# Minibinder mutants against a Rhodococcus tetratrico peptide repeat protein

The target was the tetratrico peptide repeat group 5 domain-containing protein from Rhodococcus.

Target sequence: MQSWDDRIAEFWRDADDTDPARMRAQIDQLLSPAECSDARGLFERASLEDFLGDESAAVPLYEASLSQGLDLDRENRARIQLASSLRNLGRQDDALQMLAEFEFSTEYLPARDAFVALALWDKGDGAQALRNALQAADPALGRYRRAIEAYAAELFDDRQP

Starting binder sequence: GDDDGDDEERRERRKERLKKRLRALIAGLKAGVKAAEDPIANSPYIIYYWEAWKALRRVKKAKTDAEVNAASFAFIVLFLAHAALQ

Co-folded model of the target and the binder:
Amino acid sequence: MQSWDDRIAEFWRDADDTDPARMRAQIDQLLSPAECSDARGLFERASLEDFLGDESAAVPLYEASLSQGLDLDRENRARIQLASSLRNLGRQDDALQMLAEFEFSTEYLPARDAFVALALWDKGDGAQALRNALQAADPALGRYRRAIEAYAAELFDDRQP
Amino acid sequence: GDDDGDDEERRERRKERLKKRLRALIAGLKAGVKAAEDPIANSPYIIYYWEAWKALRRVKKAKTDAEVNAASFAFIVLFLAHAALQ
Repeated sequence: MQSWDDRIAEFWRDADDTDPARMRAQIDQLLSPAECSDARGLFERASLEDFLGDESAAVPLYEASLSQGLDLDRENRARIQLASSLRNLGRQDDALQMLAEFEFSTEYLPARDAFVALALWDKGDGAQALRNALQAADPALGRYRRAIEAYAAELFDDRQP
Repeated sequence: GDDDGDDEERRERRKERLKKRLRALIAGLKAGVKAAEDPIANSPYIIYYWEAWKALRRVKKAKTDAEVNAASFAFIVLFLAHAALQ
């Protein structure tokens, strides 16, 4: 029998946002009634609504999942994904608070910094957004210097009203 | 601005380049998701994969230079984050 984690990973590998009804039916079939209400099930249901572009539905599911308590790895992922949804809803300060208030595991720090950068940019704090983006990218900076310079030049090569 | 036509034409060229770059990034992130051997190890790629999709949707809807700039910044951040995983 496949583990729950393996079944969920297979579900996400086959994800297709052009067929939301199928995806919702599939996740309902994967989760027992008890699992639908526990932290892991709430997290996957939140992630599905998020993937389908319904961040308004995703946010309360992420919050409920975190309130019940997740394993450390899922808590790291849930907080980043919740922050992304909050940002897309225009709640940049809430996203930044979510990303700041938790002590992320080391392997998630680059992702935390990346999503902080995105929220700060949306708020108009470009200087701090750039600082956080560079921190997230630290291992890659030397390898991709020319690409970074080209993309950054294109970012600032627009006429501002 | 001087000429709305020139600004709009320039913005559309920027959007087309950005869409192309985001599609390539999404493909690279999707390949990483498929290649992962451990479901827990999938999370860095899946997080960036979803955000890249959100950025692509934002570019398609963008009507102002500020909106295009925000999506361009998101691309740069996600491109580098993906590169750092490799």

All structures and binding outcomes here were predicted by a model, and none was measured in an assay.

1. Y48A/Y49I/L80W was inferior by the score to the starting binder, which remained the parent sequence. Binder Y48, in helix 2, had lain against target A111 and F115 and hydrogen-bonded to the A111 backbone, and alanine kept none of this. Y49I removed a slight touch on target F51. In helix 3, L80W kept target I148 and exchanged A137 for D113, A133 and L141. Binder E51 also lost its salt bridge to target R87. The cost could not be assigned to any one mutation.

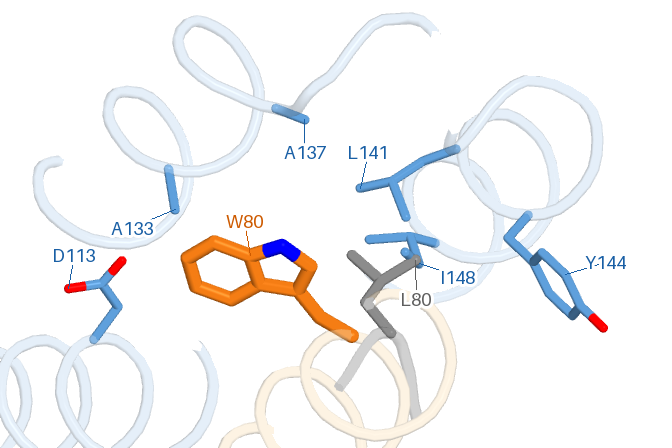
L80W, with the old side chain in gray, the new one in orange and target residues, including D113, A133, A137, L141 and I148, in blue. Only one of the repeated predictions is pictured each time, with dashes for its possible hydrogen bonds; only those that persist from model to model count as bonds in the text.

2. I40A/N69D/A83K scored about level with the parent sequence and was not kept. N69D gave up a hydrogen bond to target D158, while binder position 40 made little contact in either form. A83K preserved both the packing against target Y144 and the hydrogen bond to R143, which came from the binder backbone and so presumably needed no particular side chain.

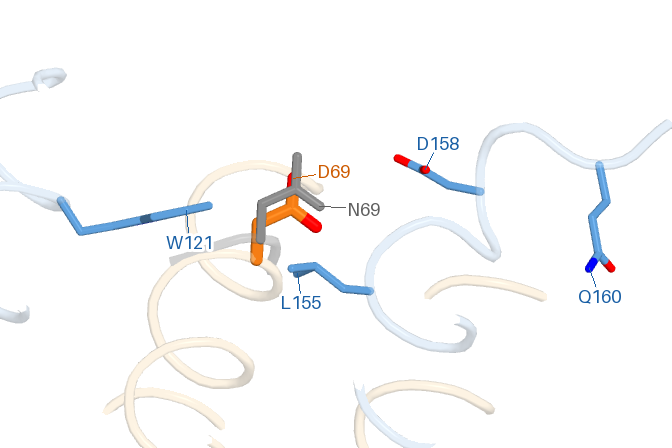
N69D with target W121, L155, D158 and Q160.

3. W53R left the score essentially unchanged. The binder's tryptophan had made no stable contact, whereas arginine formed a salt bridge with target D17 and rested against F51. An exposed charge pair may gain little over its interactions with water, which could explain the lack of benefit. The parent sequence was retained.

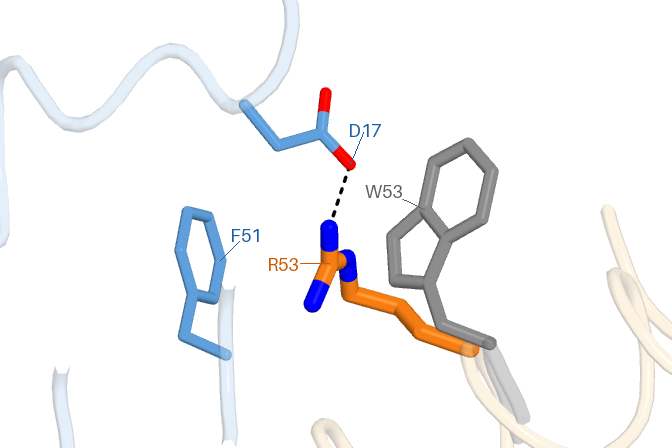
W53R with target D17 and F51.

4. R58D/S72Y/F73L was far inferior by the score. Binder R58 had formed a salt bridge with target D122 and a hydrogen bond with N88, and the short, acidic aspartate made neither. F73L kept target L118, W121 and L155 and added L130, but lost A117 and A129. S72Y gained a hydrogen bond to target E154. The losses at binder positions 58 and 73 were both plausible causes, as was the broken salt bridge between binder E51 and target R87.

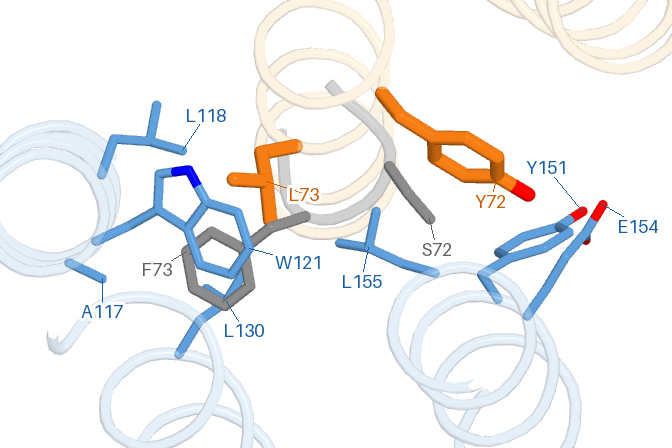
F73L and S72Y among target A117, L118, W121, L130, Y151, E154 and L155.

5. The score placed N42R/K54F/F75P far below the parent sequence. K54F traded a salt bridge with target D50 and a hydrogen bond with S84 for packing against N88, putting a nonpolar ring among polar groups. F75P removed a contact with target Y151, and proline, which lacks a backbone amide hydrogen, may also have strained binder helix 3. N42R gained contact with target W12, but its own effect could not be separated.

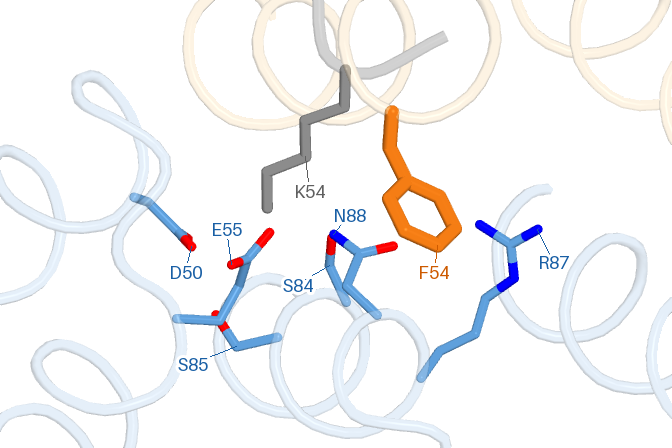
K54F with target D50, E55, S84, S85, R87 and N88.

6. Y49A/A70L proved far inferior by the score. Binder Y49 had only grazed target F51, and A70L turned a marginal contact with target W121 into a steady one. Elsewhere, binder W53 gained target D17 and F51, while binder E51 lost target L118. These modest shifts did not explain so large a drop.

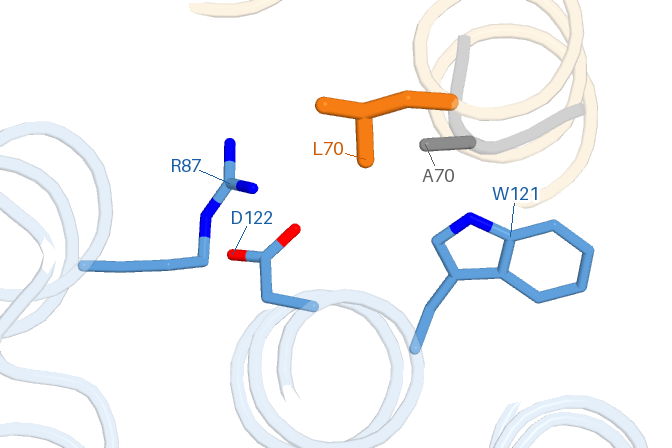
A70L with target R87, W121 and D122.

7. N42F/A81M was superior by the score and became the parent sequence. Neither original residue had held a steady contact. The binder's new F42 lay against target A9 and W12, and its M81 reached target A114, A136 and A137. Both probably buried more nonpolar surface, with a ring suiting the tryptophan and flexible methionine suiting the small alanines, although neither was tested alone. The gain came despite the loss of the hydrogen bond from binder Y48 to target A111.

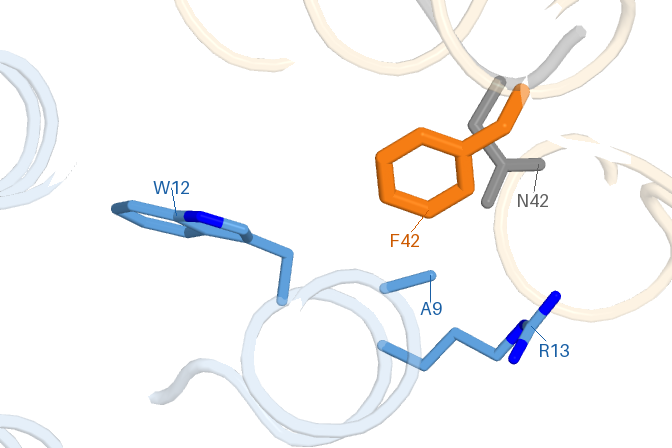
N42F with target A9, W12 and R13.

8. Against the new parent sequence, F73N/F79Y was inferior by the score. Binder F73 had touched target A117, L118, W121, A129 and A133, of which asparagine kept only W121. A small polar amide seemed a poor match for that hydrophobic pocket. F79Y may have contributed too, since it lost target Y144 while keeping A147 and Y151.

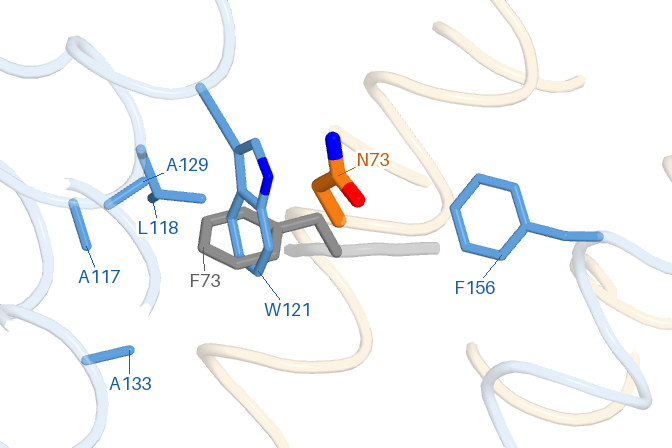
F73N with target A117, L118, W121, A129, A133 and F156.

9. R58W/I76V gave an inferior score. R58W replaced the salt bridge to target D122 with a glancing contact on N88. Binder I76 had sat against target Y151, A152 and F156, and valine, one carbon smaller, held none of them steadily. The missing charge, the shorter reach or both could have been responsible.

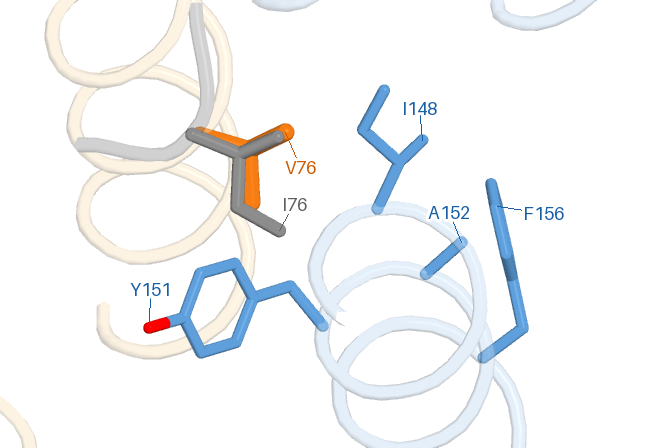
I76V with target I148, Y151, A152 and F156.

10. S43A/W50T/W53R came out superior by the score and was carried forward. S43A stayed against target R77 but lost its hydrogen bond there. W50T exchanged broad contact with target W12, S47, F51 and Q81 for contact with D50. Binder R53 formed a salt bridge with target D17 and a hydrogen bond to the backbone of target F51. Because W53R alone had been neutral in mutant 3, the gain may have come from the other mutations, or from arginine fitting better in its changed surroundings.

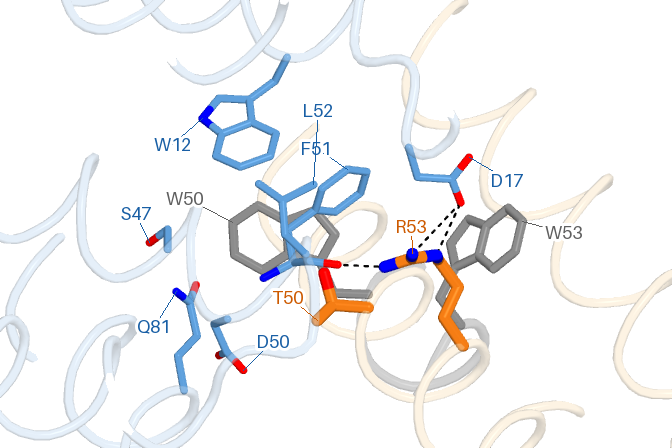
W50T and W53R among target W12, D17, S47, D50, F51, L52 and Q81.

11. The single mutation F73I was inferior by the score. Isoleucine kept target W121 and picked up L155, but lost A117, L118, A129 and A133. Binder E51 also lost contact with target L118. This mutant isolated position 73 and suggested that hydrophobicity alone was not enough: the pocket seemed to favor a large, flat ring, consistent with the leucine and asparagine mutants.

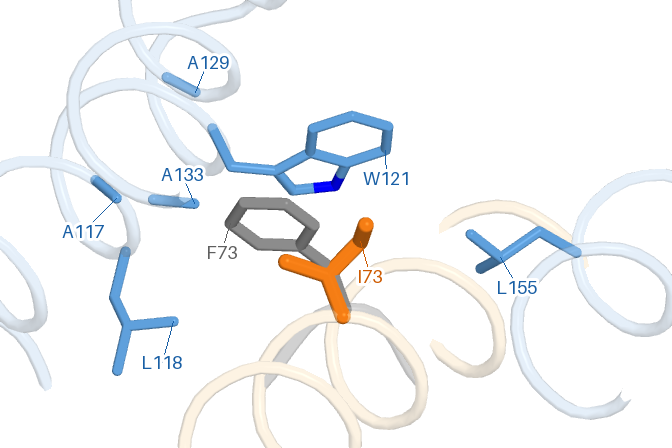
F73I with target A117, L118, W121, A129, A133 and L155.

12. By the score, V33L/Y48L/R58K was inferior to the parent sequence. V33L left a faint contact with target W12 and R13 as it was. Y48L lost target A111 and F115, as alanine had. R58K kept the positive charge and hydrogen-bonded to target N88, but no longer paired with D122 and still lay near the like-charged R87. Arginine's reach and tyrosine's ring may both have mattered.

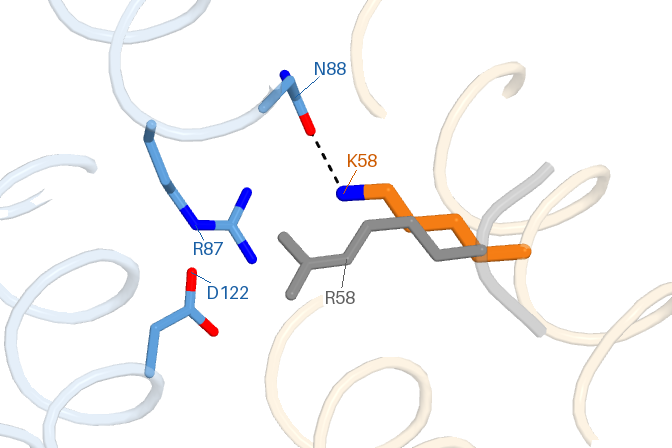
R58K with target R87, N88 and D122.

13. R53Q/K54R was comparable by the score, and the parent sequence stayed. Binder Q53 held target D17 through a hydrogen bond in place of the salt bridge. K54R preserved the bonds to target D50 and S84 and added a salt bridge with E55. Both mutations kept their main polar partners, which probably explained why they were tolerated.

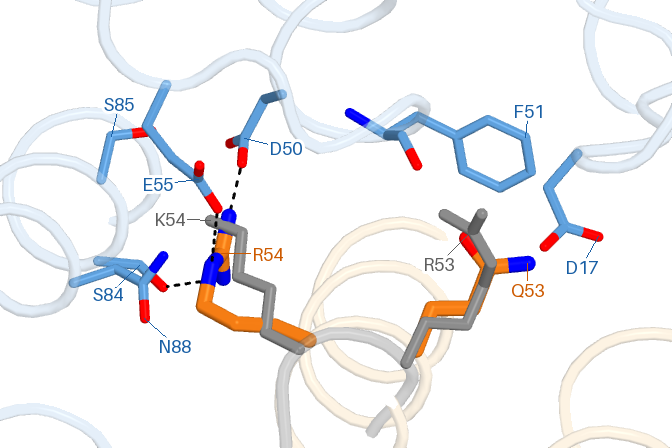
K54R and R53Q among target D17, D50, F51, E55, S84 and N88.

14. G1D/E67D made no appreciable difference to the score and was not adopted. Binder position 1 lay in the terminal loop and position 67 in helix 3. Neither had a lasting contact with the target before or after mutation, in keeping with the result.

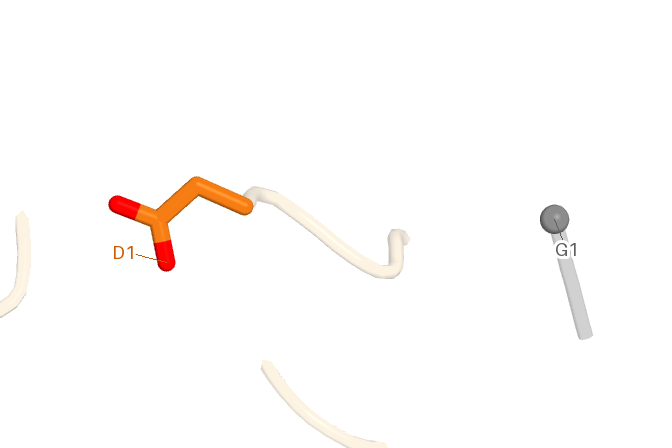
G1D, with the old binder laid onto the new pose and no target residue near enough to draw.

15. R14E was superior by the score and became the parent sequence. Binder R14, in helix 1, had rested against target D158, whereas glutamate made no stable contact, and binder I76 lost target L155. The contacts therefore did not explain the gain. One possibility was that less positive charge on this part of the binder suited the nearby target R159.

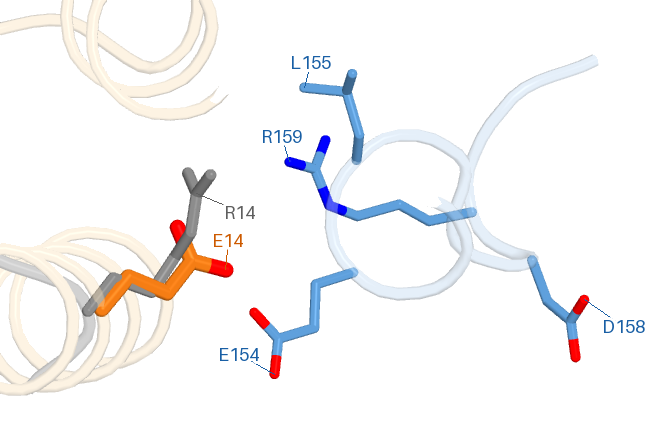
R14E with target E154, L155, D158 and R159.

The best design was mutant 15, which carried R14E/N42F/S43A/W50T/W53R/A81M. It was far superior to the starting binder by the score, and its interface was predicted with confidence.

Final binder sequence: GDDDGDDEERREREKERLKKRLRALIAGLKAGVKAAEDPIAFAPYIIYYTEARKALRRVKKAKTDAEVNAASFAFIVLFLMHAALQ

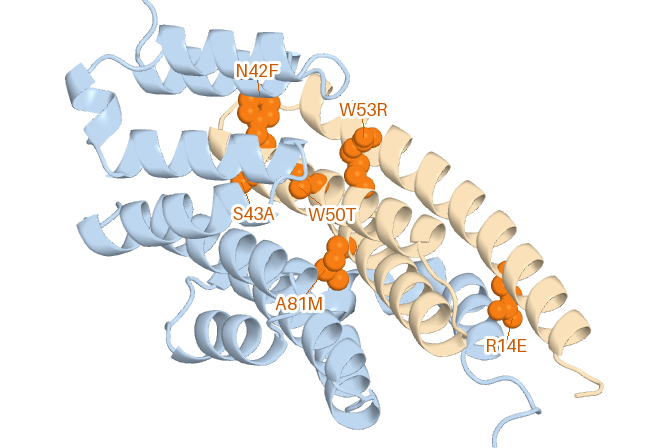
The final complex, with the target in pale blue, the binder in pale orange and the side chains that differ from the start as orange spheres.

The predictions favored a binder that gripped this target mainly through helices 2 and 3. Helix 3 supplied a hydrophobic face, and its clearest requirement was phenylalanine at 73, in the pocket around target L118 and W121. Binder F75, I76 and F79 covered target Y151, while binder V77, L80 and M81 met the nonpolar surface around target A114 and A137.

On helix 2, the favored designs had aromatic residues at 42, beside target A9, and at 48, against target A111 and F115. Their charges complemented the target's: binder E51 paired with target R87, lysine or arginine at 54 with target D50 and E55, and arginine at 58 with target D122. Alanine at 43 and threonine at 50 were favored alongside arginine or glutamine at 53, which faced target D17. On helix 1, glutamate was preferred to arginine at 14.

The predictions disfavored smaller residues at binder position 73. On the weaker evidence of combined mutations, they also argued against replacing binder Y48, Y49 or R58, shortening I76, or placing phenylalanine at 54 or proline at 75.